# Nanobody design against a Myxococcota tRNA-binding domain-containing protein

Target, a tRNA-binding domain-containing protein from Myxococcota: MPFDDFARLDLRIGVVASAERVKKKDRLLDLRVDTGDGAPRRIISGIAASYAPEELVGKRVVVLCNLPPRDFGKGLVSEGMLLTAEVDGRVRTITVEDAAPGTPVL

Starting nanobody, numbered sequentially along the chain: QVQLQESGGGLVQAGGSLRLSCAASGSTISRHHTTWYRQAPGKQREWVATMLTSGSTYYASSVEGRFTLSRDNAKNTVYLQMNSLKPEDTAVYYCNLKRGSTNYWGQGTQVTVSS

Backbone model:
């Protein structure tokens, strides 16, 4: 993969403004994430087995912002993708302390 | 032990204003992220606004520019100032506190906006 392909990814630091469980979809969380570009983005993410919603509010996360919107059913439209790593069989968010929302990830 | 009491709801004409209060007892409100949600009959609960412990505020696009959060630490209370109210803002408004392993809810206050 050429470096220019990587450079086209719009990866940013976001701040989680809200987190809730999705009714009848136990693996999903419904997040509102400030990526520095207006009202927070809605991000639907399959991390509920690893995180309670209350752990995530205020947390810095990494978001890929330039994916097409994805519908998870019933109007649950995600406006980006939360990046994670798997550590010891658990999904973990990626974070940078005190980075401002919208800070590019390079 | 932590209790949240929402107040300030009521009936108001379209274009009017209300100020909701979320008063906490048994915990210090500024140590938590405070979120307002609302739920209209027959609809899913909707995120409205959040104040983080830092004081940073975020708003849903449907209310941005019309609703404003503030906090009075001496009264242990977070306020939601709602201006330019529309019939679509009619709902029960809930206050929520989150931090770490804690997740506390109030019982809600009704807001009704008539045309």
């Amino acid at each position: 993969m050429p470096f220019d392909d990587f450079a086209r990814l719009d990866l940013r630091i976001g701040v989680v403004a809200s987190a809730e469980r999705v009714k009848k979809k136990d693996r999903l969380l419904d997040l509102r994430v400030d990526t520095g570009d207006g009202a927070p983005r809605r991000i639907i993410s399959g991390i509920a087995a690893s995180y309670a919603p209350e752990e995530l509010v205020g947390k810095r996360v990494v978001v890929l912002c330039n994916l097409p919107p994805r519908d998870f059913g019933k109007g649950l439209v995600s406006e980006g993708m939360l990046l994670t790593a798997e550590v010891d069989g658990r999904v973990r968010t990626i974070t940078v302390e005190d980075a401002a929302p919208g800070t590019p990830v390079l | 032990q932590v209790q949240l009491q929402e107040s300030g709801g009521g009936l108001v004409q379209a274009g009017g204003s209300l100020r909701l209060s979320c008063a906490a007892s048994g915990s210090t409100i500024s140590r938590h992220h405070t979120t307002w949600y609302r739920q209209a009959p027959g609809k899913q609960r909707e995120w409205v606004a959040t104040m983080l412990t830092s004081g940073s505020t975020y708003y849903a696009s449907s209310v941005e520019g019309r609703f404003t959060l503030s906090r009075d630490n001496a009264k242990n209370t977070v306020y939601l100032q709602m201006n330019s109210l529309k019939p679509e803002d009619t709902a029960v408004y809930y206050c929520n506190l989150k931090r770490g392993s804690t997740n506390y809810w109030g019982q809600g206050t009704q807001v009704t906006v008539s045309s």

Every structure and effect described here was computed by prediction, not measured.

## 1. L52Q/G100N

Binder L52, in CDR2, rested against target G58, while G100, in CDR3, formed a backbone hydrogen bond with target E55. Against the starting design, the mutant's predicted binding was judged far worse. No reliable pose emerged. Polar glutamine may have covered G58 poorly, but the two edits could not be separated.

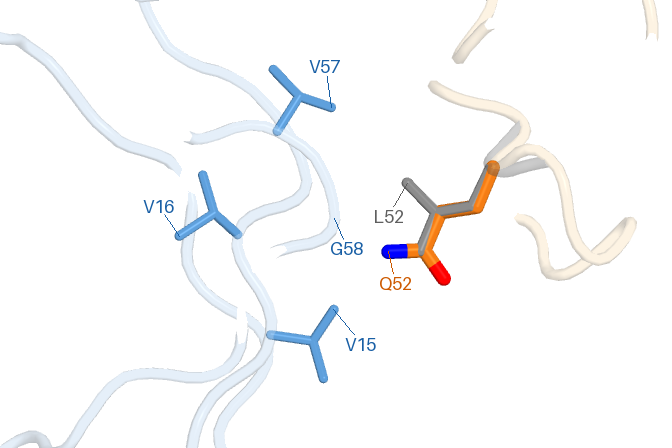
L52Q overlaid on the earlier pose near target V57 and G58, with the old side chain gray, the new one orange and target residues blue. These views use one predicted model apiece and draw its polar contacts as dashes; the text goes by what most predictions agree on, which may be fewer bonds.

## 2. K98S

Binder K98, in CDR3, lay against target P53 and E54. In the model, K98S appeared to leave the binder worse at binding. Serine only grazed target E54 and V57. Binder H33 gained contact with target G58, but the binder's R45 salt bridge, W47 contact and N103 hydrogen bond with target E20, P40 and E54, respectively, were lost. Lysine's reach and charge probably helped seat the nanobody on this acidic surface.

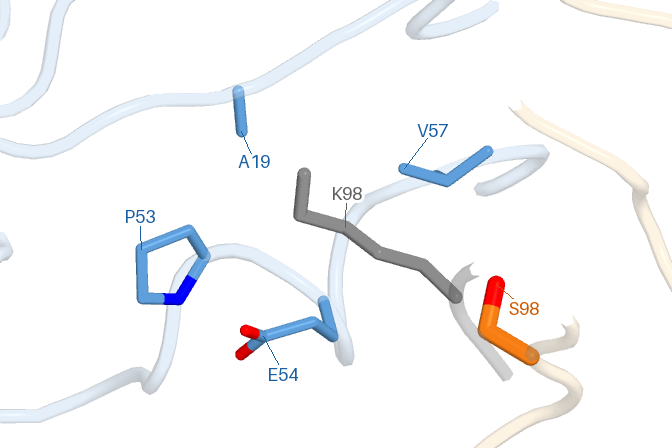
K98S beside target P53, E54 and V57.

## 3. T28V/S101G

Binder T28, in CDR1, had no lasting target contact, and S101, in CDR3, only brushed target E54. With these edits, the binder was predicted to hold the target far more loosely. It found no dependable pose. The old contacts did not explain this, though altered loop shapes might.

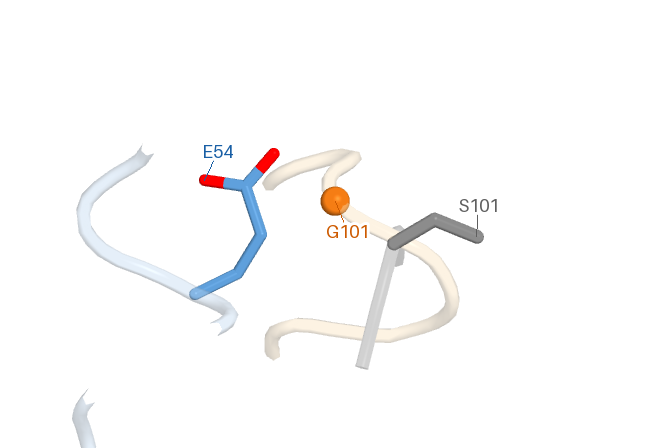
S101G overlaid on the earlier pose near target E54.

## 4. T35E/S101Y

Binder T35, in CDR1, lightly touched target A17, and S101 lay at the edge of target E54. The mutant's computed binding was judged far worse than the working design's. Its placement was uncertain. Glutamate may have been costly beside nonpolar A17, or tyrosine too bulky for the loop.

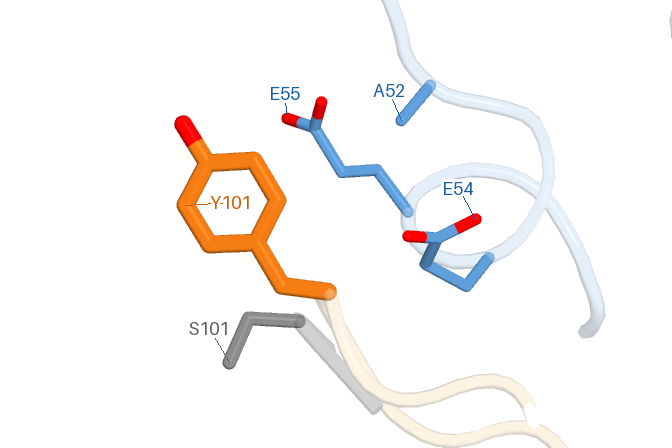
S101Y overlaid on the earlier pose near target A52, E54 and E55.

## 5. S56T/G100K

Binder S56, in CDR2, made no consistent contact, and G100 bonded to target E55 through the backbone. The pair appeared to improve modelled binding, and this mutant became the working design. T56 also stayed clear of the target, while K100 only skimmed target E54 and E55. A positive charge near two glutamates was a plausible benefit, but no salt bridge appeared and neither edit was tested alone.

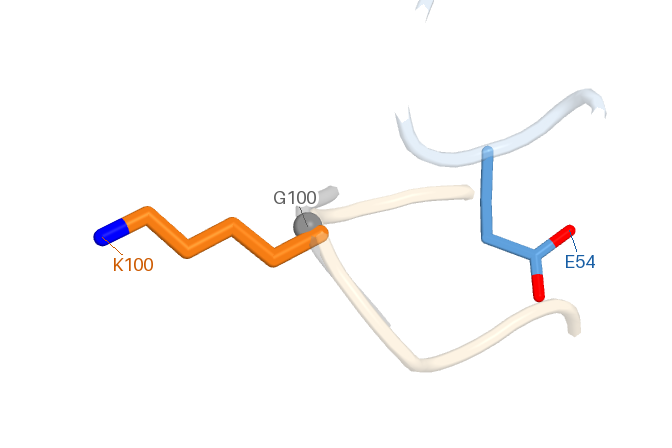
G100K beside target E54.

## 6. T35S/T102H

Binder T35 and CDR3 residue T102 made marginal contact with target A17 and E54, respectively. With both replaced, the binder was expected to bind more tightly, and the edits were carried forward. The new side chains remained just as peripheral. Elsewhere, binder Y37 gained a hydrogen bond and K98 a salt bridge to target E20, and binder W47 settled against target A17. The benefit seemed indirect, perhaps from a small shift in seating.

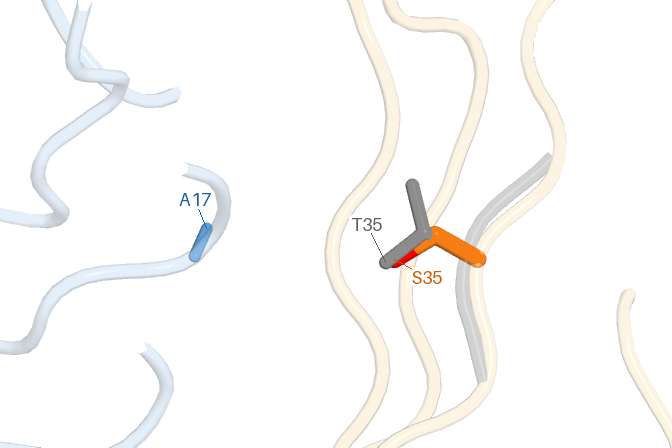
T35S beside target A17.

## 7. Y58A

Binder Y58, in CDR2, covered target V15, A17 and P40 and hydrogen-bonded to target D34. Compared with the working design, the mutant was predicted to bind far worse. No credible pose remained. This single edit suggested that Y58 was an anchor, since alanine offered neither a broad ring for the nonpolar patch nor a hydroxyl for the aspartate.

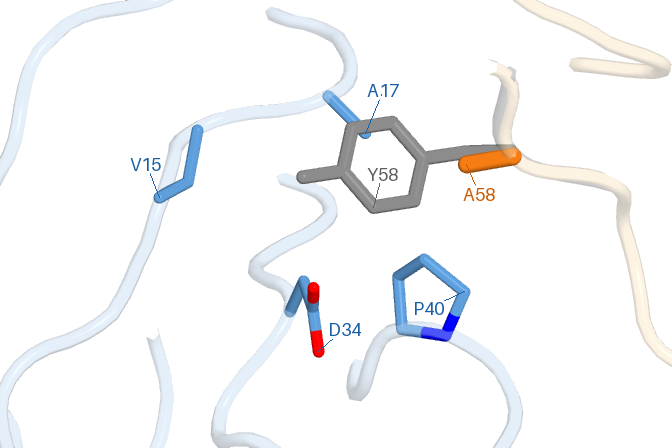
Y58A overlaid on the earlier pose near target V15, A17, D34 and P40.

## 8. T50P/S101R

Binder T50, in CDR2, sat against target A17 and hydrogen-bonded to its backbone, while S101 grazed target E54. In the model, these edits left the binder much worse at binding. The complex could not be placed reliably. Proline lacks the hydroxyl and may have distorted the binder's strand, though arginine could also have contributed.

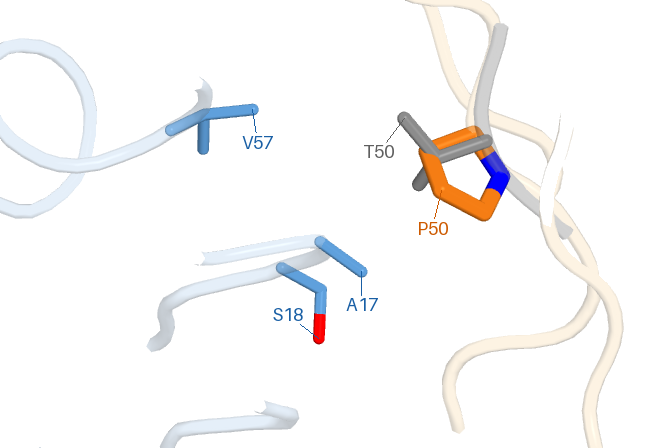
T50P overlaid on the earlier pose near target A17, S18 and V57.

## 9. S35L

Binder S35 made only faint contact with target A17. With leucine in its place, predicted binding tightened, and this mutant became the working design. L35 packed against target S18, and binder K98 added contact with target V57. Leucine probably filled space beside the target strand that serine had left empty.

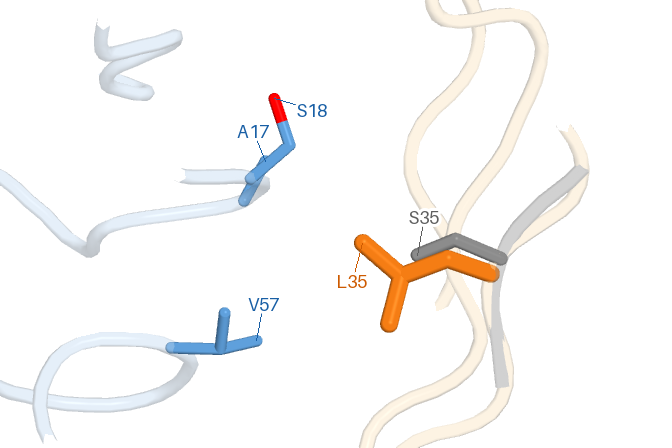
S35L beside target A17, S18 and V57.

## 10. Y58R/K98M

Binder Y58 spanned target V15, A17, D34 and P40. K98 formed a salt bridge with target E20 and lay along P53, E54 and V57. The mutant's predicted binding was judged far worse, and it had no trustworthy pose. Methionine kept length without charge, and arginine gave up the aromatic ring, so either edit could have removed an anchor.

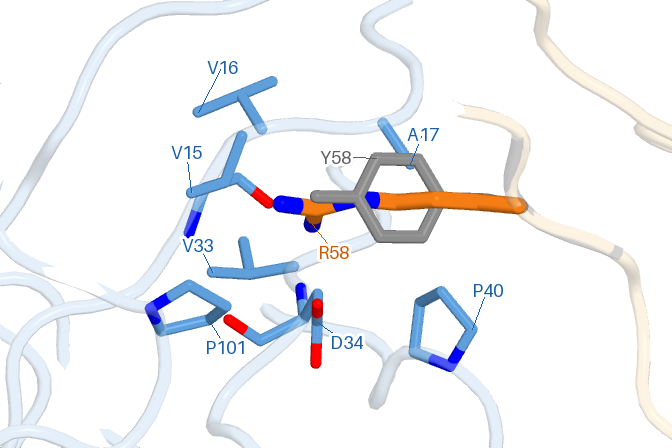
Y58R overlaid on the earlier pose near target V15, A17, D34 and P40.

## 11. T50M/R99P

Binder T50 held target A17 by packing and a hydrogen bond, whereas R99, in CDR3, scarcely reached target E54. The pair appeared to leave modelled binding far weaker. No pose was convincing. Methionine may have crowded the strand while losing the hydrogen bond, and proline may have bent CDR3 unfavorably.

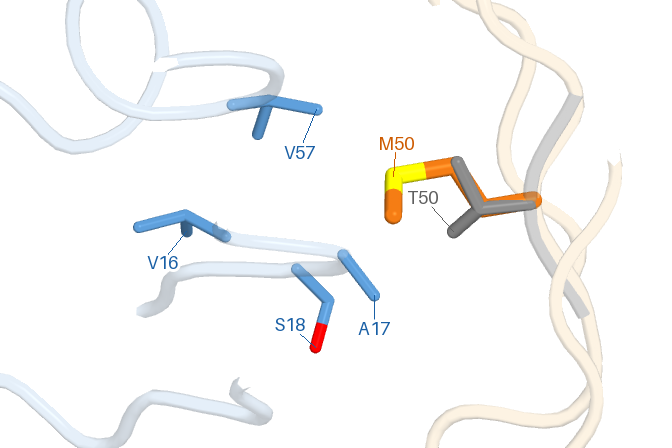
T50M overlaid on the earlier pose near target A17, S18 and V57.

## 12. L35I/K100I

Binder L35 rested on target S18, and K100 by now made backbone hydrogen bonds with target E54 and E55. With both isoleucines, the binder was predicted to bind far more loosely. I35 contacted target V57 instead of S18, while I100 kept the backbone bonds. Binder K98 exchanged its salt bridge to target E20 for a hydrogen bond to the A19 backbone. Altered branching at 35 or lost charge at 100 could have been responsible.

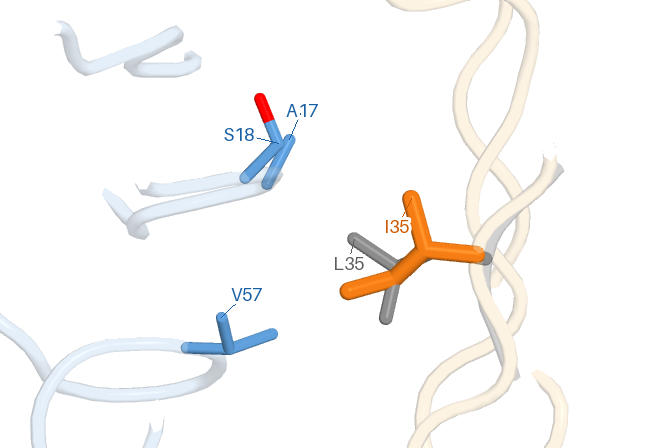
L35I beside target A17, S18 and V57.

## 13. L35F/T50S

Binder L35 touched target S18, and T50 both packed against and bonded to target A17. Set against the working design, computed binding was judged far worse. F35 reached target S18 and V57, and S50 kept the hydrogen bond but not the packing. Binder W47, L52 and Y58 lost contact with target A17, G58 and V15, respectively. The larger ring may have pushed the surfaces apart, or threonine's methyl may have been missed.

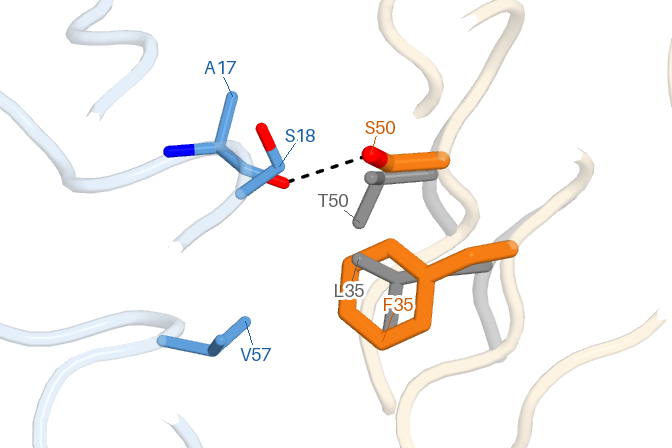
L35F/T50S beside target A17, S18 and V57.

## 14. K98Q/R99K

Binder K98 linked target E20 with P53, E54 and V57, while R99 brushed target E54. In the model, the edits made the binder much worse at binding. Q98 retained only E54, and K99 had no lasting contact. Binder Y37 lost its hydrogen bond to target E20, and binder K100 and N103 lost a backbone bond and packing, respectively, at target E54. Neutralizing position 98 seemed the likelier cause.

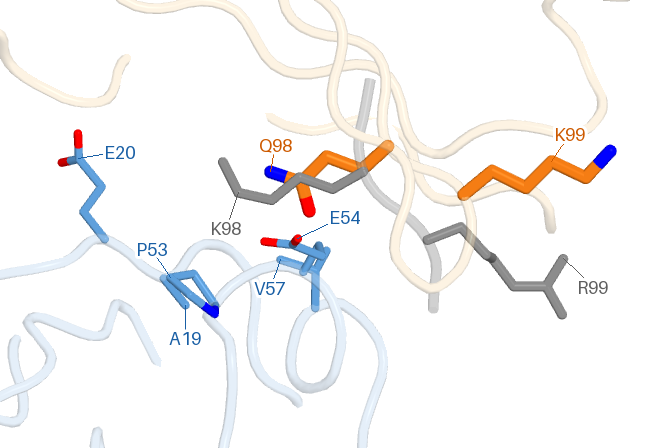
K98Q/R99K beside target E20, P53, E54 and V57.

## 15. R99V/K100E

Binder R99 lay at the fringe of target E54, and K100 bonded to the target's E54 and E55 backbone. With both edits, the binder was expected to bind far more weakly. V99 made no consistent contact, E100 only grazed E54, and binder K98 lost its hold on target E20 and P53. Repulsion between E100 and the target's glutamates was a plausible cause, though valine might also have reshaped the loop.

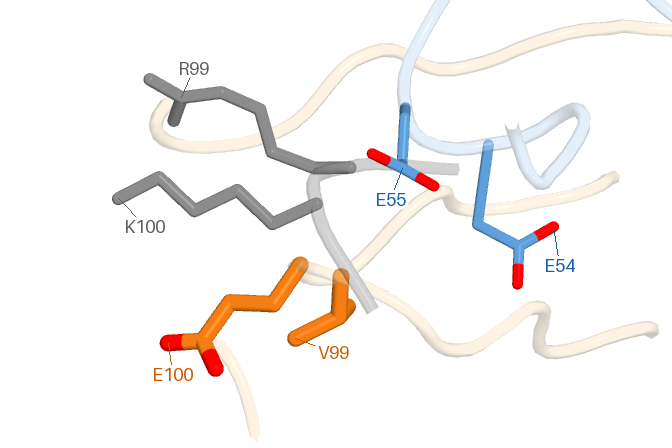
R99V/K100E beside target E54 and E55.

## 16. R99E

Binder R99 had only glancing contact with target E54. The mutant's predicted binding was judged about equivalent, and the working design kept arginine. E99 was equally peripheral. Tolerance of a reversed charge suggested that this side chain contributed little, and that the preceding mutant's loss owed more to position 100.

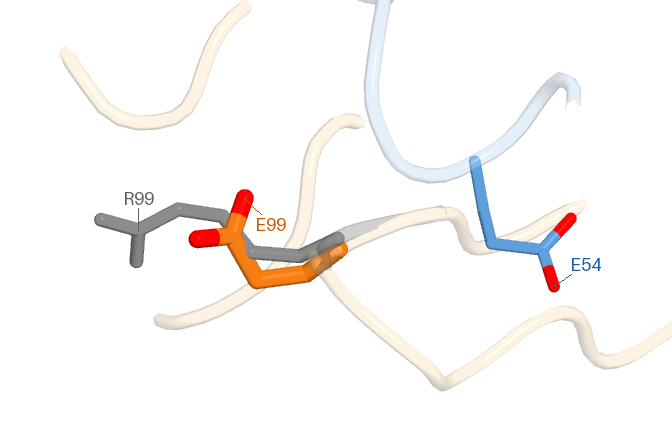
R99E beside target E54.

## 17. L35D/N103S

Binder L35 packed against target S18, while N103, in CDR3, lay against target E54 and hydrogen-bonded to it. The pair appeared to weaken modelled binding greatly, leaving no reliable pose. Aspartate may have buried a charge where leucine fitted, and serine may have been too short to reach E54.

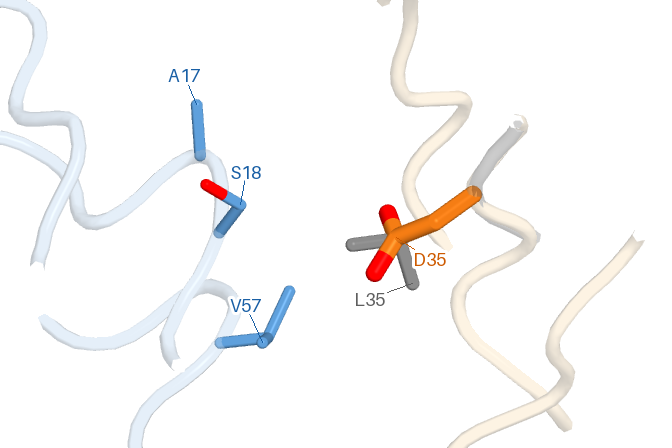
L35D overlaid on the earlier pose near target A17, S18 and V57.

## 18. L52S/R99K

Binder L52 covered target G58, and R99 skimmed target E54. With these edits, the binder was predicted to bind far more loosely, and its placement was uncertain. Because position 99 had tolerated glutamate, the loss of leucine's nonpolar bulk was the likelier explanation, although L52S was never tested alone.

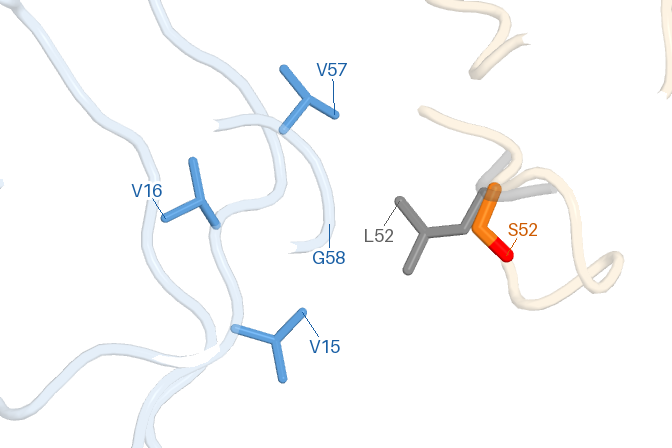
L52S overlaid on the earlier pose near target V57 and G58.

## The best design and what the predictions favor

The best design, from mutant 9, carried T35L/S56T/G100K/T102H relative to the start: QVQLQESGGGLVQAGGSLRLSCAASGSTISRHHTLWYRQAPGKQREWVATMLTSGTTYYASSVEGRFTLSRDNAKNTVYLQMNSLKPEDTAVYYCNLKRKSHNYWGQGTQVTVSS

It had a confidently modelled interface and was predicted to bind far better than the starting nanobody.

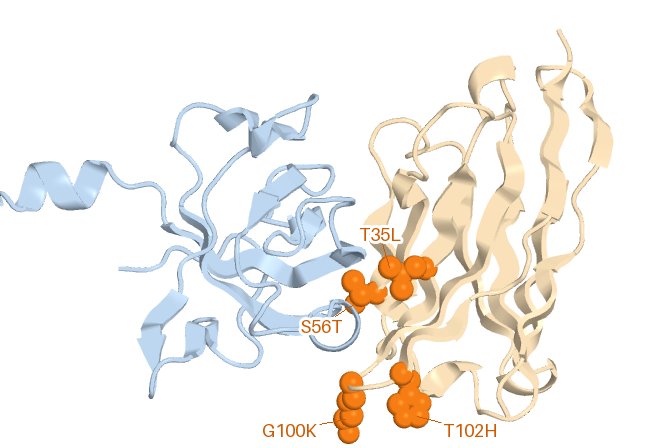
The final complex, with the target pale blue, the binder pale orange and side chains that differ from the start as orange spheres.

Along the target's V15–S18 strand and neighboring D34 and P40, the predictions favored close packing with a few well-placed hydroxyls. Binder Y58 supplied a ring and a hydrogen bond, and leucine was the best fit found at position 35. Binder T50 and L52 also looked worth keeping against target A17 and G58, though they were changed only in pairs. Binder H33, Y37 and W47 contacted target V57, E20 and the A17/S18/R32/P40 patch, respectively, but were never varied.

At the target's acidic E20, E54 and E55, the predictions favored a long, positive side chain at binder position 98. With less certainty, they also favored lysine at 100 and asparagine at 103. Position 99 tolerated a charge reversal, so an exact side chain seemed less important there.

The clearest changes to avoid were shrinking binder Y58 or K98. Paired edits also argued against acidic, aromatic or beta-branched replacements for L35, polar residues at 52, glutamate at 100 and proline at 50 or 99. Every mutant that altered binder S101 was predicted to bind far worse, so even lightly contacting loop positions called for caution.